Client: An aspartate on a strand of my target, a DUF3828 domain-containing protein, faces arginines from a 73-residue minibinder.

Target sequence: MKKYTLHIAFASLLSSTPVYALTPEELATVFFNKLPTEPESALDGLLASNPSIKTDDNQVMSLKALLKNYPNIHGKYQFSERICSYSIGEHIKRLTYIAGYEKSPMMFDFIFYNDGDEWQLNSIDTDTMDISTILNNKELCNVSKS

Starting binder: SITIRQRYYENGVYIKVIIEPVKIDGKDRYKVTITRTKDGKKETYILYFPFDPDADAFLYMLLKIRAIVKLLL

How do they fit together?

Consultant: That is the target's Asp127. The binder's first strand pairs with the target strand carrying it, while the binder's helix and a loop lean against the target's helical face, from Asn58 to Ile73. Every structure here, and every gain, loss or lack of change, is computed rather than measured.

Client: What does Q6F+E20D do?

Consultant: It ranks higher than the start and becomes the working design. On the binder's first strand, Phe6 rests against target Thr128, as glutamine did. On the second, the shorter Asp20 hydrogen-bonds to target Gln59, which glutamate only grazed. That bond may help, but neither swap is tested alone.

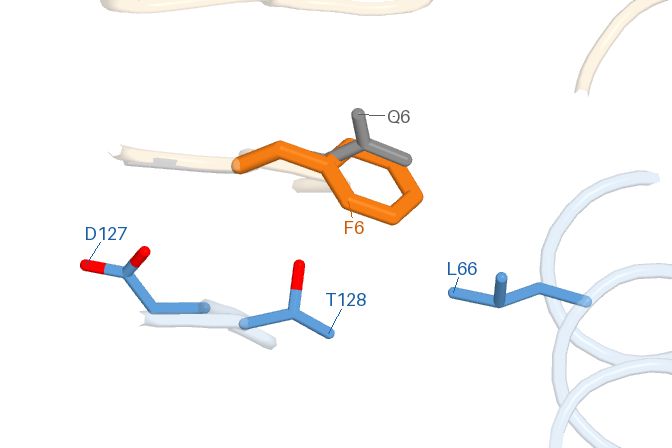
Q6F near Leu66, Asp127 and Thr128, with the old side chain gray, the new one orange and target residues blue. Dashes in these pictures mark polar contacts in a single prediction; only those that persist from model to model count as bonds in the text.

Client: And Y9F+P21A+F58D?

Consultant: This variant scores far below the working design, with no reliable placement on the target. Before the swaps, binder Tyr9 meets target Thr133 and Asn136, Pro21 meets Asn58 and Gln59, and Phe58 covers Ala65 and Leu66. Putting a charged aspartate against that last, nonpolar patch is one plausible cost.

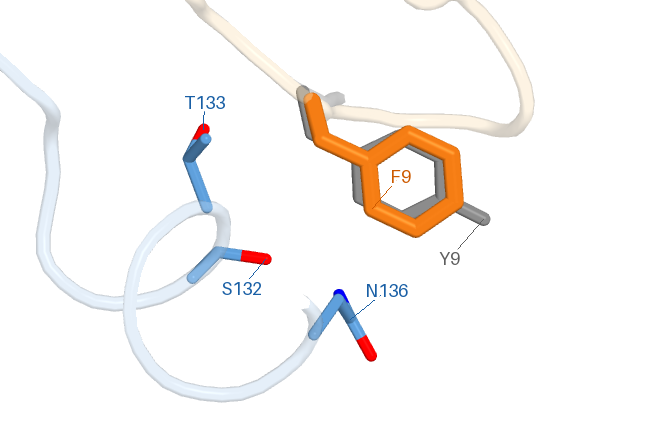
Y9F overlaid on the earlier pose, beside target Ser132, Thr133 and Asn136.

Client: How about I2M+F51G?

Consultant: It is expected to be a much weaker binder, and its position is uncertain. The binder's Ile2 normally nestles among target Gln59, Val60, Leu63 and Ile124, while its loop residue Phe51 lies against Asn58 and Met61. Flexible methionine may fit less snugly, and glycine removes the ring and could loosen the loop.

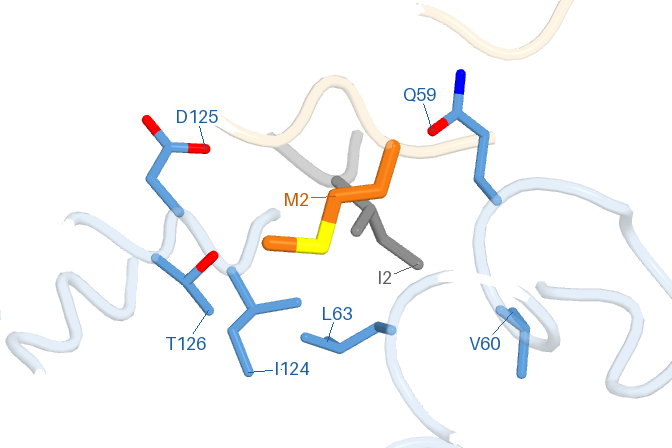
I2M on the earlier pose, among target Gln59, Val60, Leu63 and Ile124.

Client: What happens with F6N+D20A?

Consultant: It ranks far lower, and no dependable complex emerges. Alanine cannot make binder Asp20's hydrogen bond to target Gln59, and asparagine offers target Thr128 less surface than phenylalanine. Either loss could contribute.

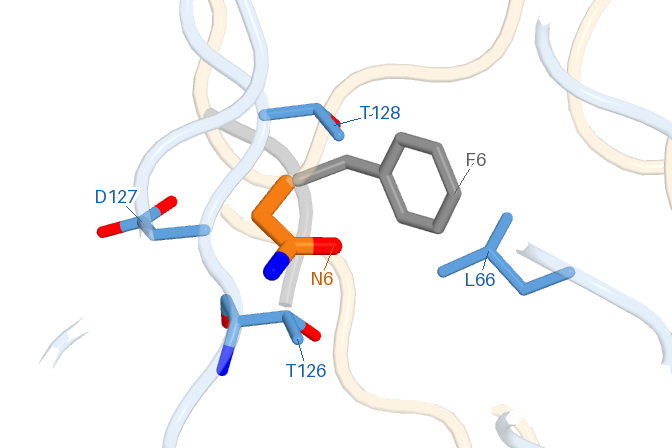
F6N superimposed on the earlier pose, near target Leu66, Thr126, Asp127 and Thr128.

Client: Where does R5N+F6L land?

Consultant: Its score is far below the working design's. Binder Asn5 keeps the backbone pairing with target Thr126 and Thr128 and adds a hydrogen bond to the Thr126 backbone, while Leu6 still touches Thr128. Arginine's salt bridge to target Asp127 is gone, however, which suggests that charge matters beyond strand pairing. The leucine may share the blame.

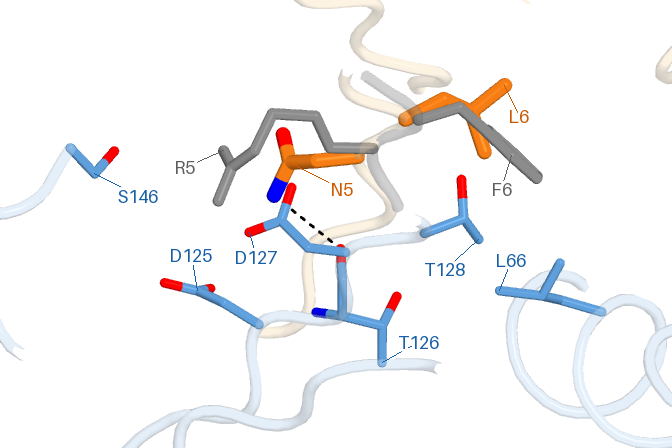
R5N+F6L beside target Asp125, Thr126, Asp127 and Thr128.

Client: And I2L+F6K?

Consultant: Much weaker binding is predicted, without a trustworthy pose. Leucine branches differently from binder Ile2 and may sit poorly against target Val60 and Leu63. Lysine brings a positive charge where a ring met target Thr128. Their effects cannot be separated.

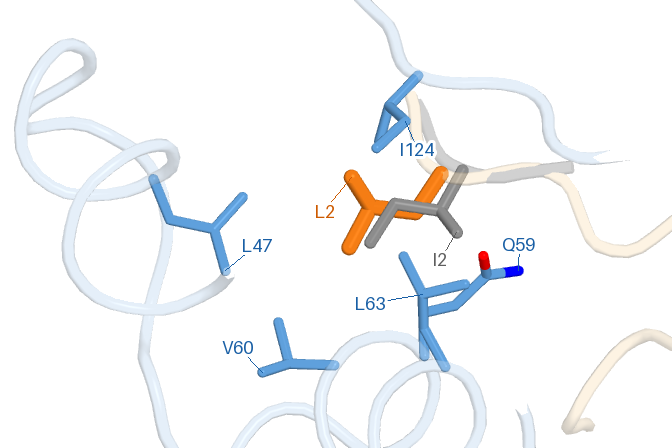
I2L among target Leu47, Gln59, Val60, Leu63 and Ile124.

Client: What about R5L+F58S?

Consultant: The variant ranks far lower and cannot be placed with confidence. Leucine cannot reproduce binder Arg5's salt bridge to target Asp127. In the binder's helix, a small polar serine would probably leave target Ala65 and Leu66 poorly covered.

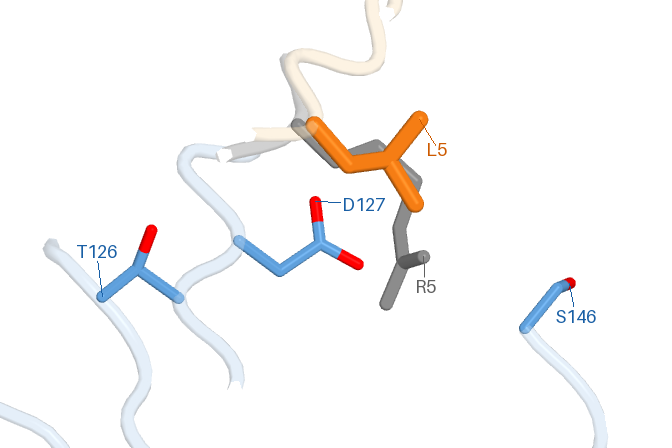
R5L laid over the earlier pose, near target Thr126, Asp127 and Ser146.

Client: How does T3I+R7P fare?

Consultant: It scores far below the working design, and the binder shifts. Its Thr3 had paired with target Ile124 and Thr126, and its Arg7 with Thr128, alongside a salt bridge to Asp127. Now Ile3 merely touches target Asp127, Pro7 touches Asp130, and binder Ser1 loses its backbone bonds too. Proline lacks a backbone amide hydrogen, so it plausibly disrupts the strand pairing.

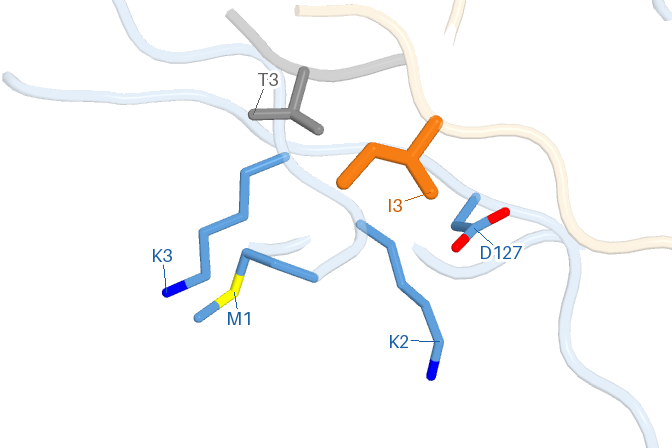
T3I with the old binder laid onto the new pose, near target Met1, Lys2, Lys3 and Asp127.

Client: What comes of Y30W+D54Y?

Consultant: This variant is expected to be a stronger binder and becomes the working design. On the binder's third strand, Trp30 retains tyrosine's hydrogen bond to target Ser62. In the loop, Asp54 had no steady partner, whereas Tyr54 lies against target Met61, which binder Phe51 stops touching. Aromatic rings suit methionine's sulfur-containing side chain, though either swap could supply the gain.

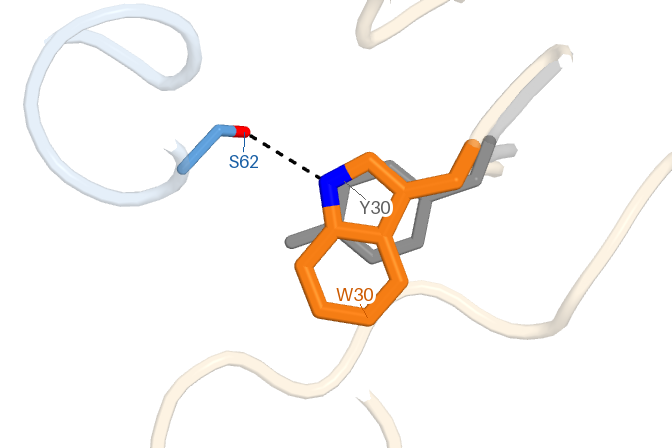
Y30W beside target Ser62.

Client: And K27E+E43K?

Consultant: It ranks higher, so both swaps carry forward. These positions, on the binder's third and fourth strands, have no steady contact with the target before or after. The contacts do not explain this gain.

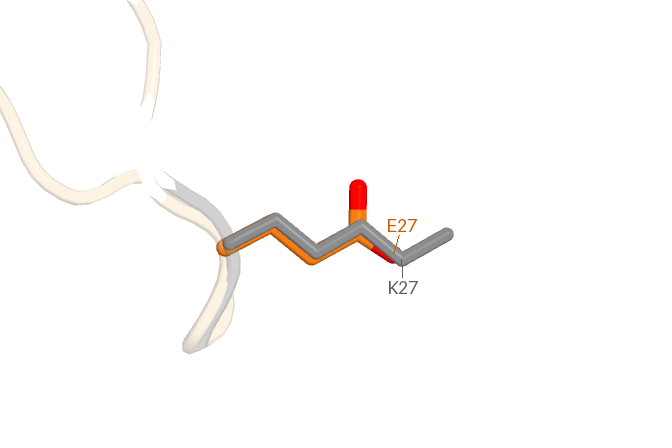
K27E, with no target residue close enough to draw.

Client: What about F6E+I24V+L62A?

Consultant: It scores above the working design and replaces it. Binder Glu6 touches target Thr128 as phenylalanine did, so a ring is not required there. Position 24, on the binder's second strand, still has no steady partner. In its helix, Ala62 gives up most of leucine's contact with target Ile73, while elsewhere its Trp30 gains packing against target Ser62. No single swap can take the credit.

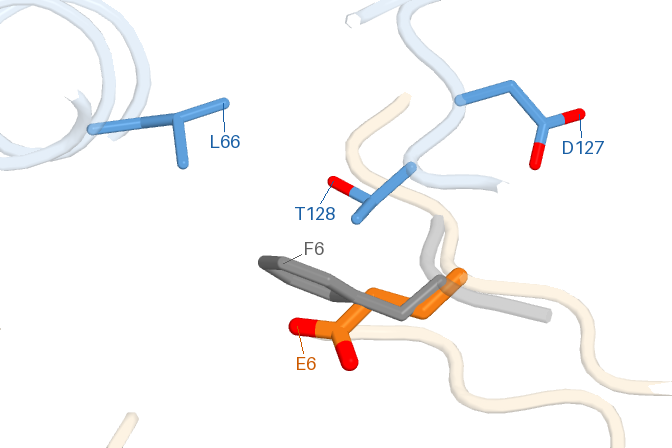
F6E near target Leu66, Asp127 and Thr128.

Client: How does R7L+D28S compare?

Consultant: It ranks far lower, with no convincing bound arrangement. Binder Arg7 forms a salt bridge with target Asp127 and lies along Met129, and leucine could offer only the packing. On the binder's third strand, serine may be too short to keep Asp28's hydrogen bond to target Asn58.

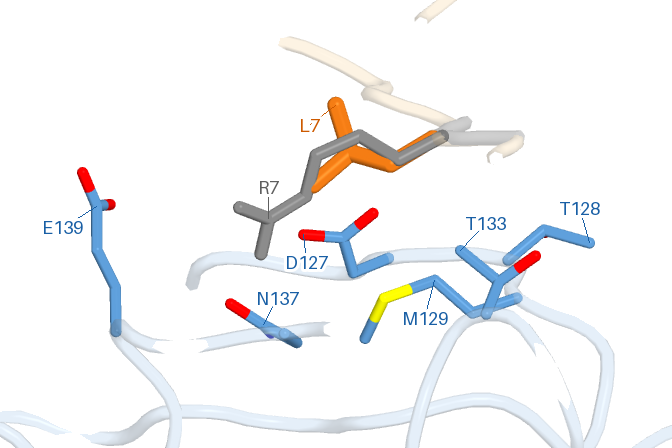
R7L on the earlier pose, near target Asp127, Thr128 and Met129.

Client: And E6F+Y54F?

Consultant: That scores far below the working design. Binder Phe6 still meets target Thr128, but Phe54 loses tyrosine's hold on target Met61, and Trp30 stops packing against Ser62. Contacts gained with target Ile124, Thr133 and Asn69 evidently do not compensate. The tyrosine hydroxyl may help position the loop, or glutamate may suit position 6 better in this design.

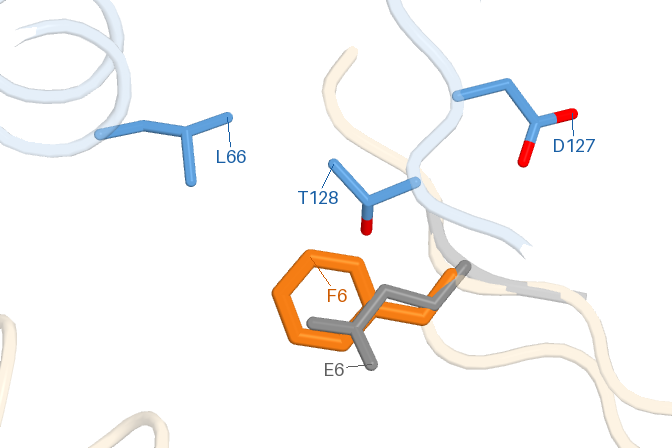
E6F beside target Leu66, Asp127 and Thr128.

Client: What does E6Q+Y9R give?

Consultant: It is expected to be a much weaker binder. Its Gln6 only brushes target Asp127 and Thr128, where glutamate rested on Thr128. Its Arg9 keeps the backbone hydrogen bond to target Thr133 but loses the ring's contact with Asn136. Binder Trp30's packing on target Ser62 also goes, so a generally looser fit may be responsible.

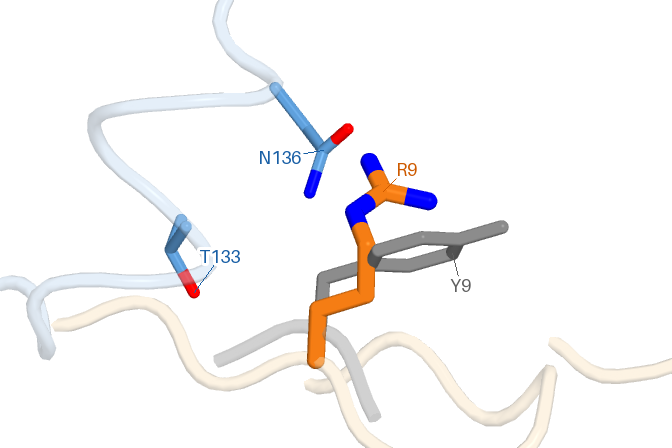
Y9R beside target Thr133 and Asn136.

Client: How about I2M+R5P?

Consultant: It ranks far lower, and the complex is unresolved. In the working design, Arg5 forms salt bridges with target Asp125 and Asp127 and backbone bonds with Thr126 and Thr128. Proline removes both the charge and a backbone donor. Methionine may also disturb binder Ile2's fit against target Val60 and Leu63.

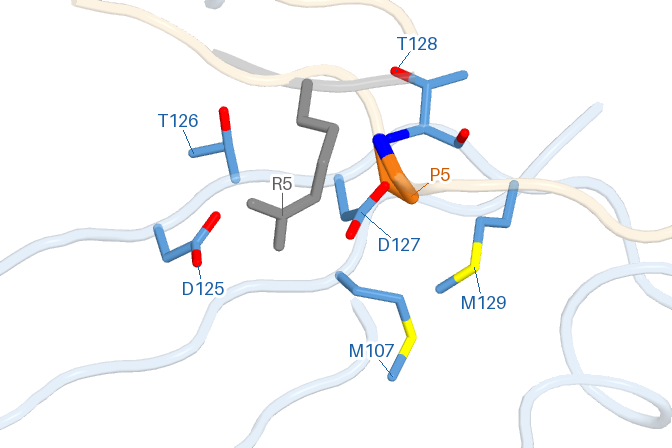
R5P overlaid on the earlier pose, along target Asp125 through Met129.

Client: And R5P+R66T?

Consultant: This too scores far below the working design, with no reliable pose. Threonine shortens binder Arg66, a helix residue that reaches target Ile73. The shared proline makes damaged strand pairing a reasonable suspect, although each variant carries another swap.

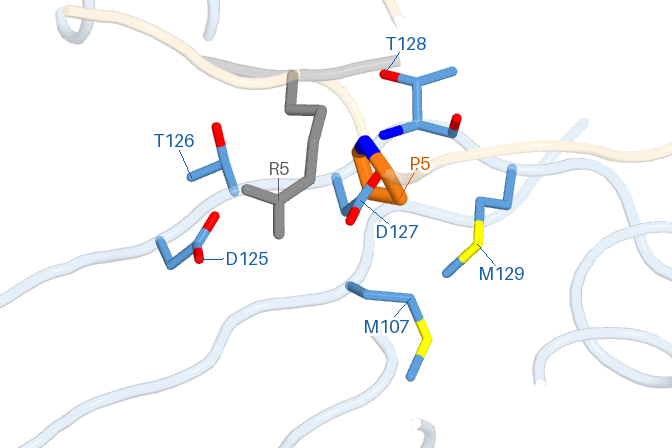
R5P on the earlier pose, near target Met107, Asp125 and Asp127.

Client: Where does I2V+R7I fall?

Consultant: Predicted binding is much weaker, and its placement is doubtful. Both new residues generally suit strands, so lost side-chain contacts seem the likelier cause. Valine offers target Val60 and Leu63 less bulk, and isoleucine cannot form a salt bridge with target Asp127.

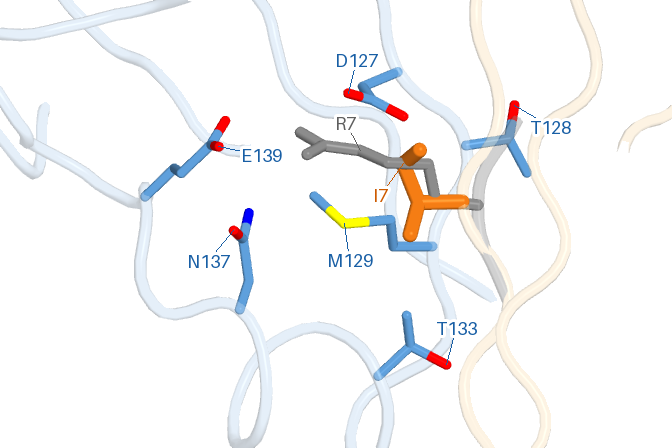
R7I superimposed on the earlier pose, beside target Asp127, Thr128 and Met129.

Client: What happens with F58L+L59A?

Consultant: It ranks far lower. In the binder's helix, Leu58 still meets target Ala65 and Leu66 and adds Asn69. Ala59, however, loses leucine's contact with target Ile73 and only skims Asn69. Both replacements are nonpolar, which suggests that size and shape matter on this face.

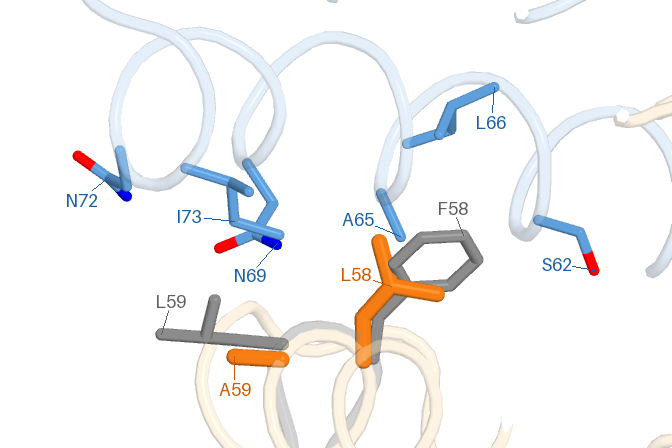
F58L+L59A facing target Ala65, Leu66, Asn69 and Ile73.

Client: And R7A+P21H+F51H?

Consultant: The variant scores far below the working design and has no dependable pose. Alanine removes binder Arg7's salt bridge to target Asp127 and its reach toward Met129. More polar histidines replace binder Pro21 and Phe51, which both rest on target Asn58. Any of these could hurt.

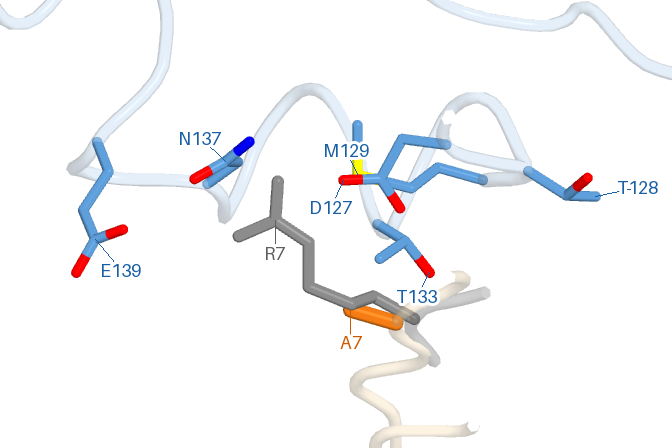
R7A laid over the earlier pose, near target Asp127, Thr128 and Met129.

Client: Which design comes out best overall?

Consultant: The working design carrying Q6E+E20D+I24V+K27E+Y30W+E43K+D54Y+L62A relative to the start. It ranks far higher than the starting binder, and its interface is predicted with confidence.

Final sequence: SITIRERYYENGVYIKVIIDPVKVDGEDRWKVTITRTKDGKKKTYILYFPFDPYADAFLYMALKIRAIVKLLL

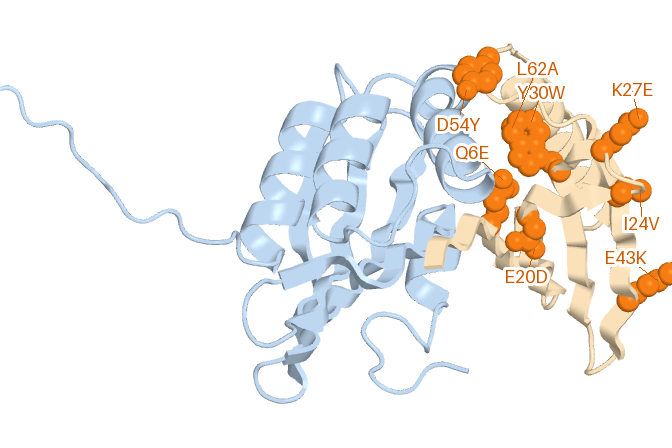
The final complex, with the target pale blue, the binder pale orange and side chains that differ from the start as orange spheres.

Client: So what does this target want from a binder?

Consultant: The predictions favor a strand whose positions 1, 3, 5 and 7 pair with the target backbone from Asn122 to Thr128. Arginines at binder positions 5 and 7 complement target Asp127, with Arg5 also reaching Asp125. Nearby, binder Glu6 rests on target Thr128, and Tyr9 on Asn136.

Against the target's helical face, they favor substantial nonpolar side chains: binder Ile2 and Ile4 around target Leu63, Phe58 over Ala65 and Leu66, and Leu59 against Ile73. Binder position 62 can be small. Around the rim, they favor binder Tyr54 on target Met61, Pro21 and Phe51 on Asn58, and hydrogen bonds from binder Asp28 and Trp30 to target Asn58 and Ser62, respectively.

Because the swaps come in groups, each preference is an inference. Taken together, the predictions argue against proline in the pairing strand, removing either of its arginines, reshaping Ile2, or putting smaller or polar residues at binder positions 58 and 59.